The target is a PadR family transcriptional regulator from a Chloroflexota bacterium.

Target sequence: MPGRCRGEGGQFRPRWKRGMRFTLRPALLLLLAEGDSHGYELMDQLDSIGFDSNELDSSIVYRHLRDMEEMGFIHSTWDDDSKGPRRRVYQIKEAGASRLCGWLESLDHVRGQIEILQKRYQNIKEQEEKK

Starting minibinder sequence: SPREEAQRVFDAFERIQDIVEDPELGFEERKAAALEAIRRYLSGEARSEAVILFRNAESVEDLEYEVSEGKPYARAEYYRQ

Here is the predicted structure of the unmutated complex.
């Protein structure tokens, strides 16, 4: 969608910074549902979902992890690997998996609204081209 | 009923949104007022979770995030019922 909707000269190439923040907790739960992870591994994995690690402060990610553990959605344990400093390993809990489902349902409603707008705009463009 | 509870949660977040978006309030004032609204209008698990999230917020942007997640979640829950 990027080229035609920007108008002449490409003034609007918005980065998804604002839109990506509201998906951060669902993304973290999804990554943990795919497998137990250390915090630093989660930072790397967020790139695969479209988060720019250069624009995402790790302190925000760790705050969300602490909040989710306090709410009972995840659990952490110490990894006593002898190769280096102790690291936390995070695990999703059943309550977290249920909450992930609910969060993804709420995102699907947003996706549906966006899709309606895009379809109606495409119809306008098609009518203009017929003239 | 679960549908009525979801509606109460949505209504509470609408009130919280007005507080968070009030340009006359500073961050600490928005946070304190939002927490007061949470304690007054939410109960049970919804209140406990919201208290954690808003207490730990460190900026107006964090408060906005919590509203941007909480309202749609409550609305989706309403329609699921």
């Amino acid at each position: 969608m990027p080229g035609r909707c920007r108008g002449e000269g490409g003034q609007f190439r918005p980065r998804w910074k604002r839109g990506m923040r509201f998906t951060l907790r669902p993304a973290l739960l999804l990554l943990l549902a795919e497998g137990d992870s250390h915090g630093y591994e989660l930072m790397d994995q967020l790139d695969s979902i479209g988060f720019d690690s250069n624009e995402l402060d790790s302190s925000i990610v760790y705050r969300h992890l602490r909040d989710m553990e306090e709410m009972g959605f995840i659990h952490s344990t110490w990894d006593d690997d002898s190769k280096g400093p102790r690291r936390r390993v995070y695990q999703i809990k059943e309550a977290g998996a249920s909450r992930l489902c609910g969060w993804l349902e709420s995102l699907d409603h947003v996706r549906g609204q966006i899709e309606i707008l895009q379809k109606r705009y495409q119809n306008i463009k098609e009518q203009e081209e017929k003239k | 009923s679960p549908r009525e509870e979801a509606q109460r949660v949505f209504d509470a977040f609408e009130r919280i949104q007005d507080i968070v978006e009030d340009p006359e309030l500073g961050f600490e004032e928005r946070k304190a007022a939002a927490l007061e609204a949470i304690r007054r209008y939410l109960s049970g698990e919804a209140r406990s979770e919201a208290v954690i999230l808003f207490r730990n917020a460190e900026s107006v942007e964090d408060l906005e995030y919590e509203v941007s997640e909480g309202k749609p979640y409550a609305r989706a829950e309403y329609y699921r019922q």

All structures and effects on binding described here were predicted by computer, and none was measured.

## Variant 1: Glu66→Asp

Glu66, in the binder's fourth helix, formed a salt bridge with the target's Arg25. With Asp in its place, predicted binding dropped sharply, and no reliable complex emerged. Asp keeps the charge but is a carbon shorter, so it probably could not reach the arginine in this arrangement.

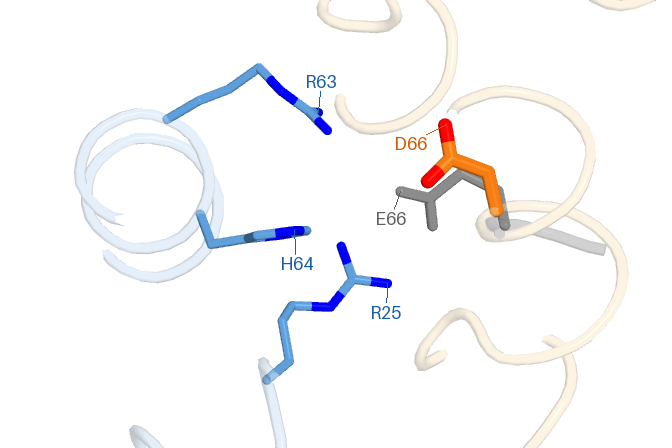
Glu66→Asp overlaid on the earlier pose, with the old side chain gray, the new one orange, and target Arg25, Arg63 and His64 blue. These views use one predicted model apiece and draw its polar contacts as dashes; a bond that most other predictions lack is treated as absent in the text.

## Variant 2: Ile52→Val

Ile52, in the binder's third helix, rested against the target's Glu70 and Met71. Predicted affinity worsened with Val. The same partners remained in contact, but the smaller side chain likely covered less of their nonpolar surface.

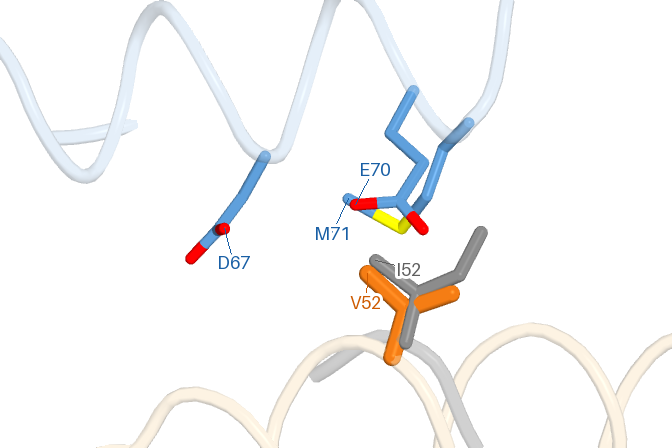
Ile52→Val beside target Asp67, Glu70 and Met71.

## Variant 3: Asn56→Glu

Asn56, also in the third helix, hydrogen-bonded to the target's Asp67. The Glu variant was likely a far poorer binder than the working design, and its placement was uncertain. A longer, negatively charged side chain that cannot donate a hydrogen bond plausibly fitted badly beside the target's Asp67 and Glu70.

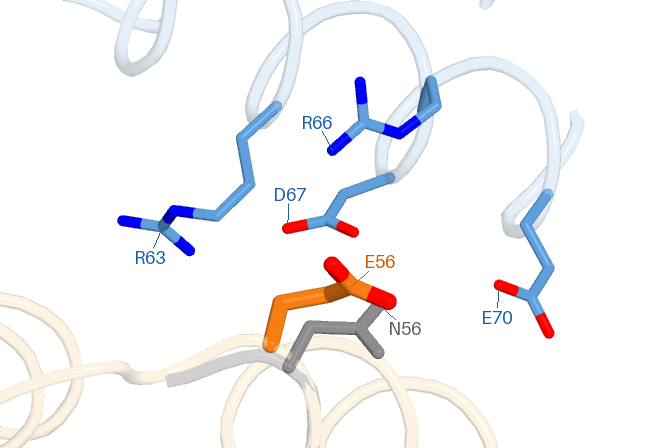
Asn56→Glu overlaid on the earlier pose near target Arg66, Asp67 and Glu70.

## Variant 4: Glu69→Asp

The binder's Glu69, in the fourth helix, paired with the target's Arg25 and lay against its Trp103. When Asp was tried, modelled binding fell steeply, leaving no dependable pose. The charge was unchanged, which pointed to lost reach as the cause.

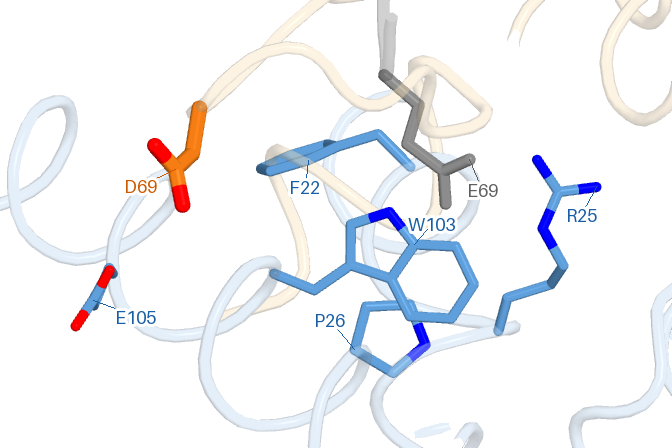
Glu69→Asp overlaid on the earlier pose near target Phe22, Arg25 and Trp103.

## Variant 5: Tyr65→Ile

Tyr65, in the binder's fourth helix, hydrogen-bonded to the target backbone at Arg21 and Arg25 and contacted that chain's Arg21, Phe22 and His64. Computed affinity was much worse with Ile, and the binder could not be placed with confidence. Ile branches right next to the backbone, a shape that may have suited neither the helix nor this site.

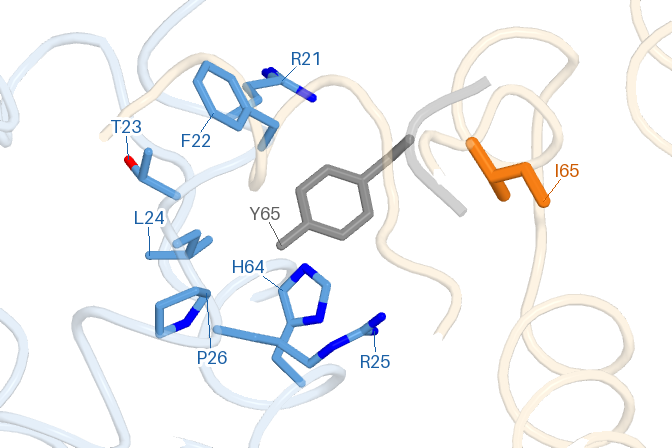
Tyr65→Ile overlaid on the earlier pose among target Arg21, Phe22, Arg25 and His64.

## Variant 6: Glu69→Gln

This substitution removed the charge from the binder's Glu69, the partner of target Arg25 and Trp103. The variant was predicted to be on par with the working design and was not kept. Gln69 hydrogen-bonded to the target's Phe22 backbone, while the binder's Glu45 gained a salt bridge to target Arg99. Set against the Asp result, this suggested that length mattered more than charge here.

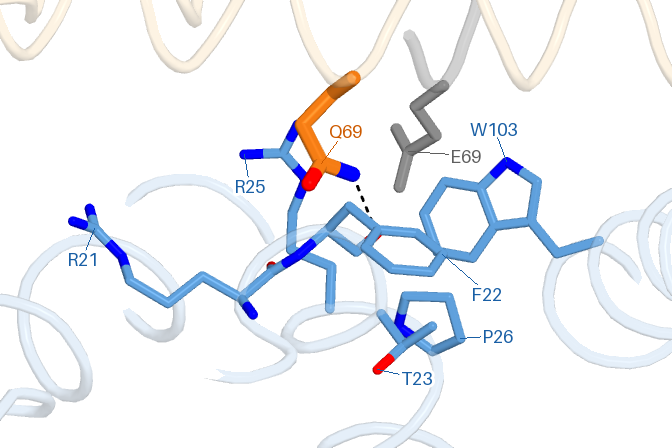
Glu69→Gln near target Phe22, Arg25 and Trp103.

## Variant 7: Glu69→Tyr

An aromatic ring next replaced the binder's Glu69 beside target Arg25 and Trp103. Predicted binding held steady, and Glu stayed. Tyr69 lay against the target's Phe22, Arg25 and Trp103, hydrogen-bonding to the last, and the binder's Glu77 bonded to target Ser106. Losses may have offset these gains: the binder's Leu53 left target Met71, its Tyr73 left target Arg99, and its Tyr65 lost the bond to the target's Arg25 backbone.

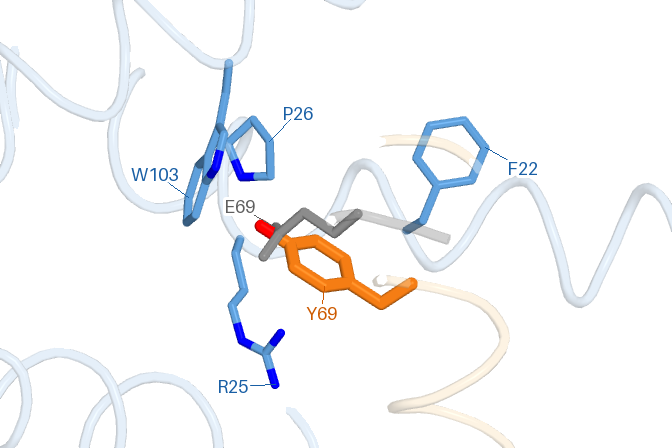
Glu69→Tyr among target Phe22, Arg25, Pro26 and Trp103.

## Variant 8: Ile52→Met

Met, longer and more flexible, replaced the binder's Ile52 against target Glu70 and Met71. Expected affinity was maintained, so the working design stood. Met52 kept both partners, although the binder's Tyr65 lost its bond to the target's Arg21 backbone. Met apparently supplied the nonpolar bulk that Val had lacked.

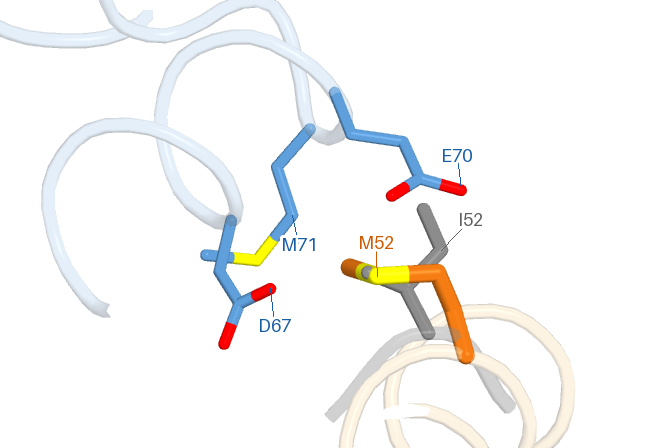
Ile52→Met beside target Asp67, Glu70 and Met71.

## Variant 9: Asp62→Tyr and Glu66→Asp

In the binder's fourth helix, Asp62 formed a salt bridge with target Arg63, and Glu66 with target Arg25. The double variant was likely a much weaker binder, with no trustworthy pose. Asp66 alone had done similar damage, so all that could be said of Tyr62 was that it offered no rescue.

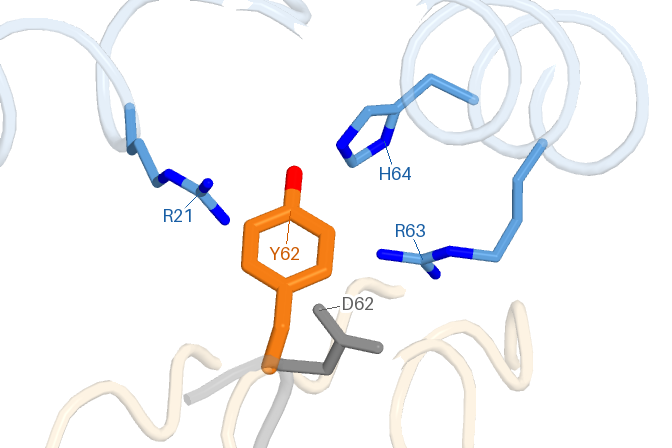
Asp62→Tyr overlaid on the earlier pose near target Arg21, Arg63 and His64.

## Variant 10: Tyr65→Trp and Glu66→Phe

The binder's Tyr65 had bonded to the target backbone at Arg21 and Arg25, and its Glu66 had paired with the Arg25 side chain. With both substitutions, modelled binding rose, and this became the working design.

The binder shifted on the target. Trp65 contacted target Arg21, Leu24, Leu56, Ile60 and His64, with Phe66 also covering the last two. The binder's Glu49 reached target Phe73, and its Glu58 engaged target Arg63 and Arg66. Meanwhile, binder Glu69 left target Trp103, and binder Tyr73 left target Arg99 and Gly102. Burying nonpolar surface probably outweighed the lost polar bonds, though neither substitution could be credited alone.

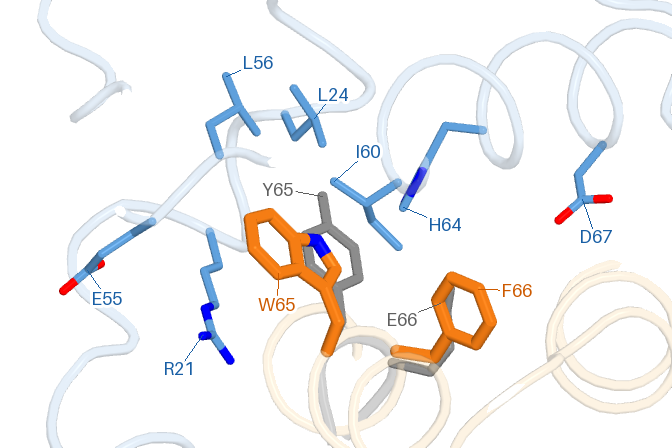
Tyr65→Trp and Glu66→Phe, with the old binder overlaid on the new pose, near target Leu24, Leu56, Ile60 and His64.

## Variant 11: Arg55→Ile and Glu58→Asn

The binder's Arg55, in the third helix, paired with target Glu70, while Glu58, in the following loop, paired with target Arg63 and Arg66. Predicted affinity worsened greatly, and no convincing complex formed. Both substitutions removed a charge complementary to the target, a plausible cause, but their shares could not be separated.

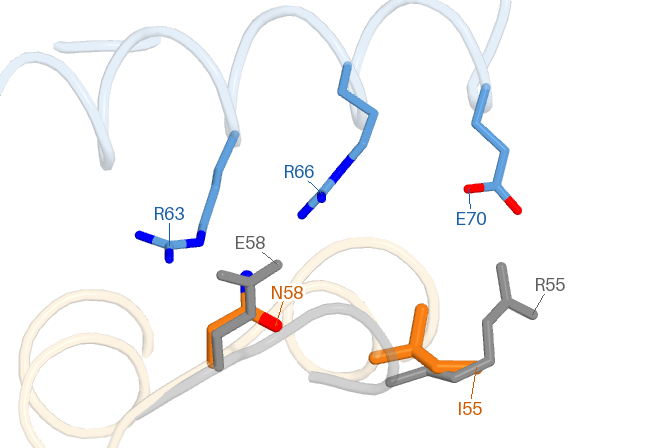
Arg55→Ile and Glu58→Asn overlaid on the earlier pose near target Arg63, Arg66 and Glu70.

## Variant 12: Asn56→His and Ala76→His

The binder's Asn56 now hydrogen-bonded to target Asp67 and Glu70 and made a backbone hydrogen bond with target Arg66. Its Ala76, in the fourth helix, sat against target Ser106. This variant was expected to bind far less well than the working design, and its pose was unresolved. Either histidine may have crowded a site suited to a smaller residue.

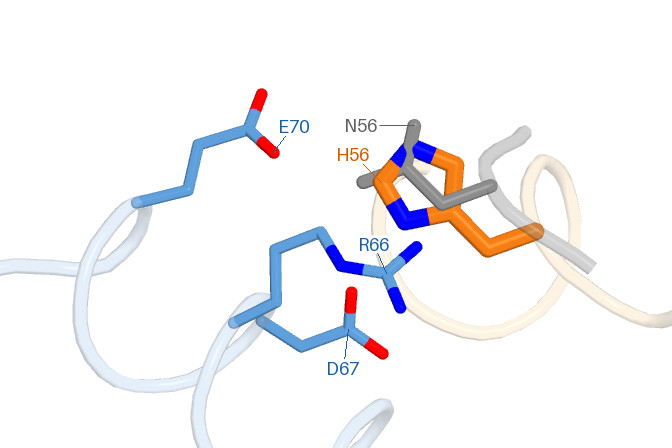
Asn56→His near target Arg66, Asp67 and Glu70.

## Variant 13: Asp62→Ala and Glu69→Gln

The binder's Asp62 paired with target Arg63, while its Glu69 paired with target Arg25, hydrogen-bonded to His64 and touched Phe22. With both acids replaced, computed binding dropped heavily and no stable placement was found. The earlier tolerance of Gln69 cast suspicion on Ala62, but the pose had since moved, so either substitution or both could have been responsible.

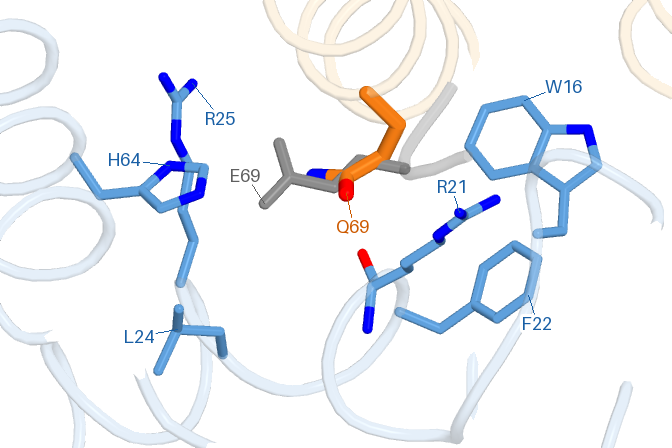
Glu69→Gln near target Phe22, Arg25 and His64.

## Variant 14: Glu49→Val and Glu58→Lys

Glu49, in the binder's third helix, formed salt bridges with target Arg25 and Arg99 and lay against Met71 and Phe73. The binder's Glu58 paired with target Arg63 and Arg66. Predicted affinity was far worse, with no credible pose. Val could not form salt bridges, and Lys brought positive charge toward arginines, so either could explain the decline.

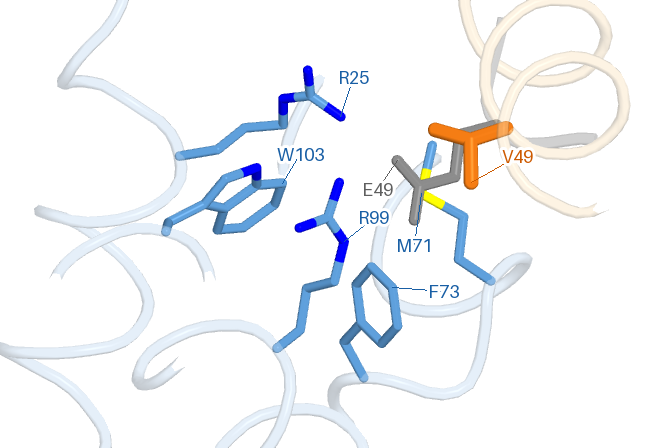
Glu49→Val overlaid on the earlier pose among target Arg25, Met71, Phe73 and Arg99.

## Variant 15: Pro72→Phe

Pro72, within the binder's fourth helix, touched the target's Phe22. The Phe variant was likely a better binder and became the working design.

Phe72 kept that contact and extended to target Leu107 and Val110. The binder's Ser68, Glu49 and Arg80 gained contacts with target Phe22, Arg99 and Glu105, respectively. Among the losses, binder Glu58 gave up its salt bridge to target Arg66, and binder Trp65 left target Leu24. The ring probably filled a hydrophobic patch that proline could not span, and removing proline may also have regularized the helix.

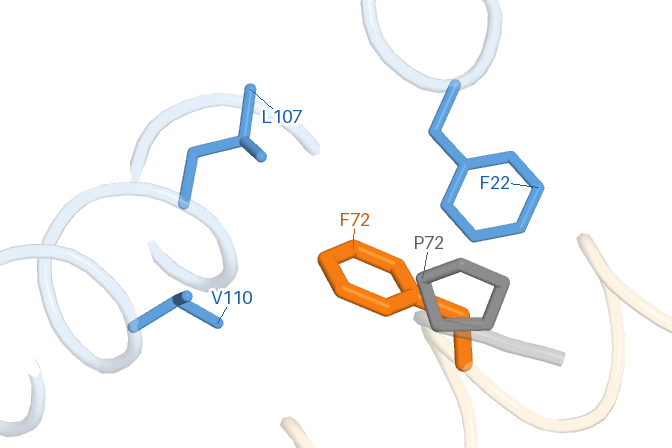
Pro72→Phe against target Phe22, Leu107 and Val110.

## Variant 16: Glu64→Ile and Trp65→Met

In the binder's fourth helix, Glu64 only grazed target Arg18, while Trp65 now rested on target Arg18, Arg21 and Phe22. Modelled binding held steady with the two substitutions, and neither was kept. Ile64 made no lasting contact, and Met65 retained target Arg21 and Phe22. This suggested that the large indole ring was dispensable in the current pose.

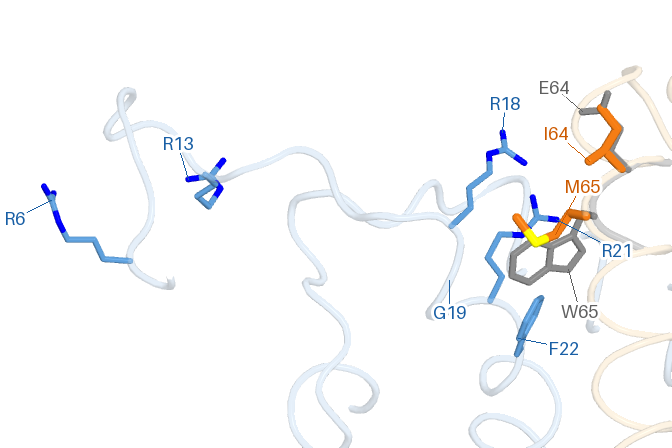
Glu64→Ile and Trp65→Met near target Arg18, Arg21 and Phe22.

## Variant 17: Trp65→Leu

Leu alone replaced the binder's Trp65 against target Arg18, Arg21 and Phe22. Predicted affinity was maintained, leaving the working design unchanged. Leu65 held target Arg21 and Phe22, and the binder's Ala76 regained contact with target Ser106. A medium-sized nonpolar residue seemed sufficient. Ile's poor showing here may have reflected its branching or the different design in which it was tried.

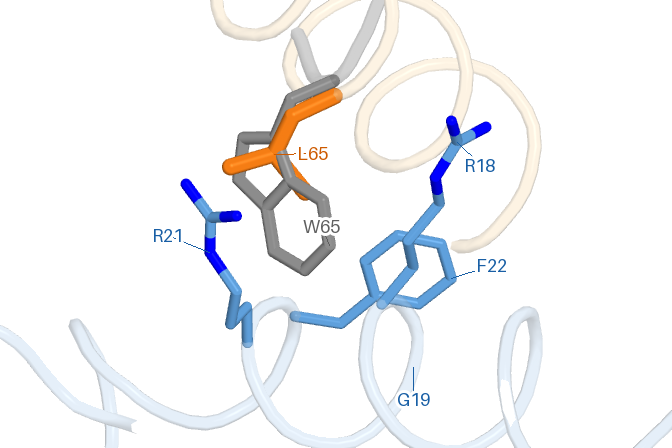
Trp65→Leu near target Arg18, Arg21 and Phe22.

## Variant 18: Trp65→Tyr

This substitution returned the starting residue to binder position 65, where Trp touched target Arg18, Arg21 and Phe22. The variant was predicted to bind better and became the working design. Tyr65 lay against target Arg21 and Phe22 and hydrogen-bonded to the backbone of both. Since Met and Leu had offered similar packing without a gain, the hydroxyl was the likely advantage.

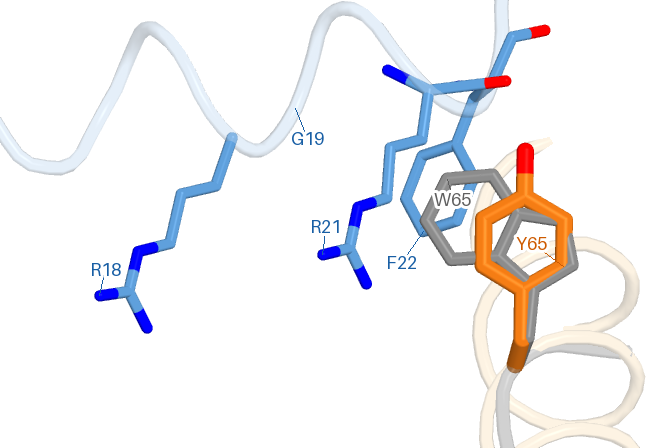
Trp65→Tyr near target Arg18, Arg21 and Phe22.

## Variant 19: Ile52→Ser and Tyr73→Leu

The binder's Ile52 covered target Asp67, Glu70 and Met71. Its Tyr73, in the fourth helix, hydrogen-bonded to the target's Phe22 backbone and nestled among Phe22, Trp103, Ser106 and Leu107. Computed binding fell sharply, and no reliable pose remained. Ser gave up nonpolar bulk, as Val had, while Leu gave up both ring and hydroxyl. The two effects could not be disentangled.

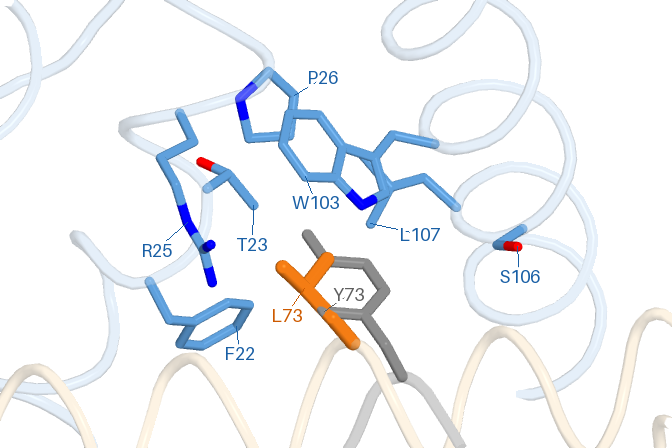
Tyr73→Leu among target Phe22, Trp103, Ser106 and Leu107.

## The resulting design

Variant 18 was the best design overall, with a confidently modelled interface and much better predicted binding than the start. It differed from the start only by Glu66→Phe and Pro72→Phe. Phe66 was not among the final interface contacts, so its contribution remained unclear.

Final sequence: SPREEAQRVFDAFERIQDIVEDPELGFEERKAAALEAIRRYLSGEARSEAVILFRNAESVEDLEYFVSEGKFYARAEYYRQ

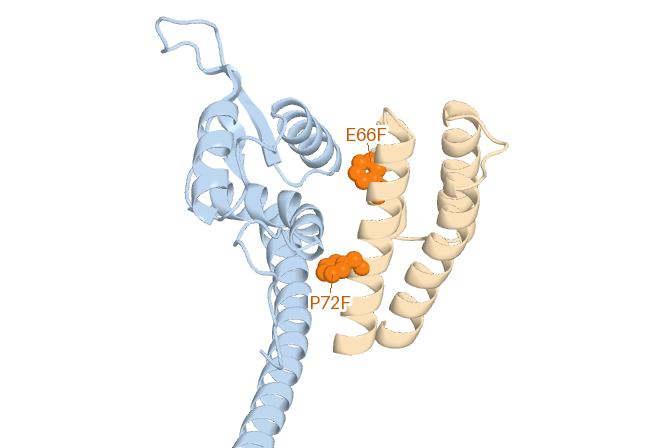
The final complex, with the target pale blue, the binder pale orange and side chains that differ from the start as orange spheres.

## What the target wants

The predictions favored aromatic residues on the binder's fourth helix, gathered around the target's Phe22. Phe72 bridged target Phe22 and Leu107, and Tyr65 combined packing with hydrogen bonds to the target backbone. Tyr73 did likewise and reached target Trp103, although it was never varied alone. Further along, the binder's Ala76 met target Ser106, Tyr79 met His109, and Arg80 paired with Glu105.

On the binder's third helix, they favored a substantial nonpolar residue, Ile or Met, at position 52, which joined Leu53 against target Met71. They also favored keeping the compact hydrogen-bond donor Asn56 facing target Asp67 and Glu70.

Complementary charges completed the modelled interface: binder Glu49 with target Arg99, Arg55 with Glu70, Asp62 with Arg63, and Glu69 with Arg25. Evidence for the first three came only from paired substitutions. Position 69 appeared to need reach more than charge, at least in the starting pose.

The predictions disfavored shortening the binder's Glu66 or Glu69 to Asp, shrinking Ile52, placing Glu at position 56 or Ile at position 65, and removing interface charges in pairs.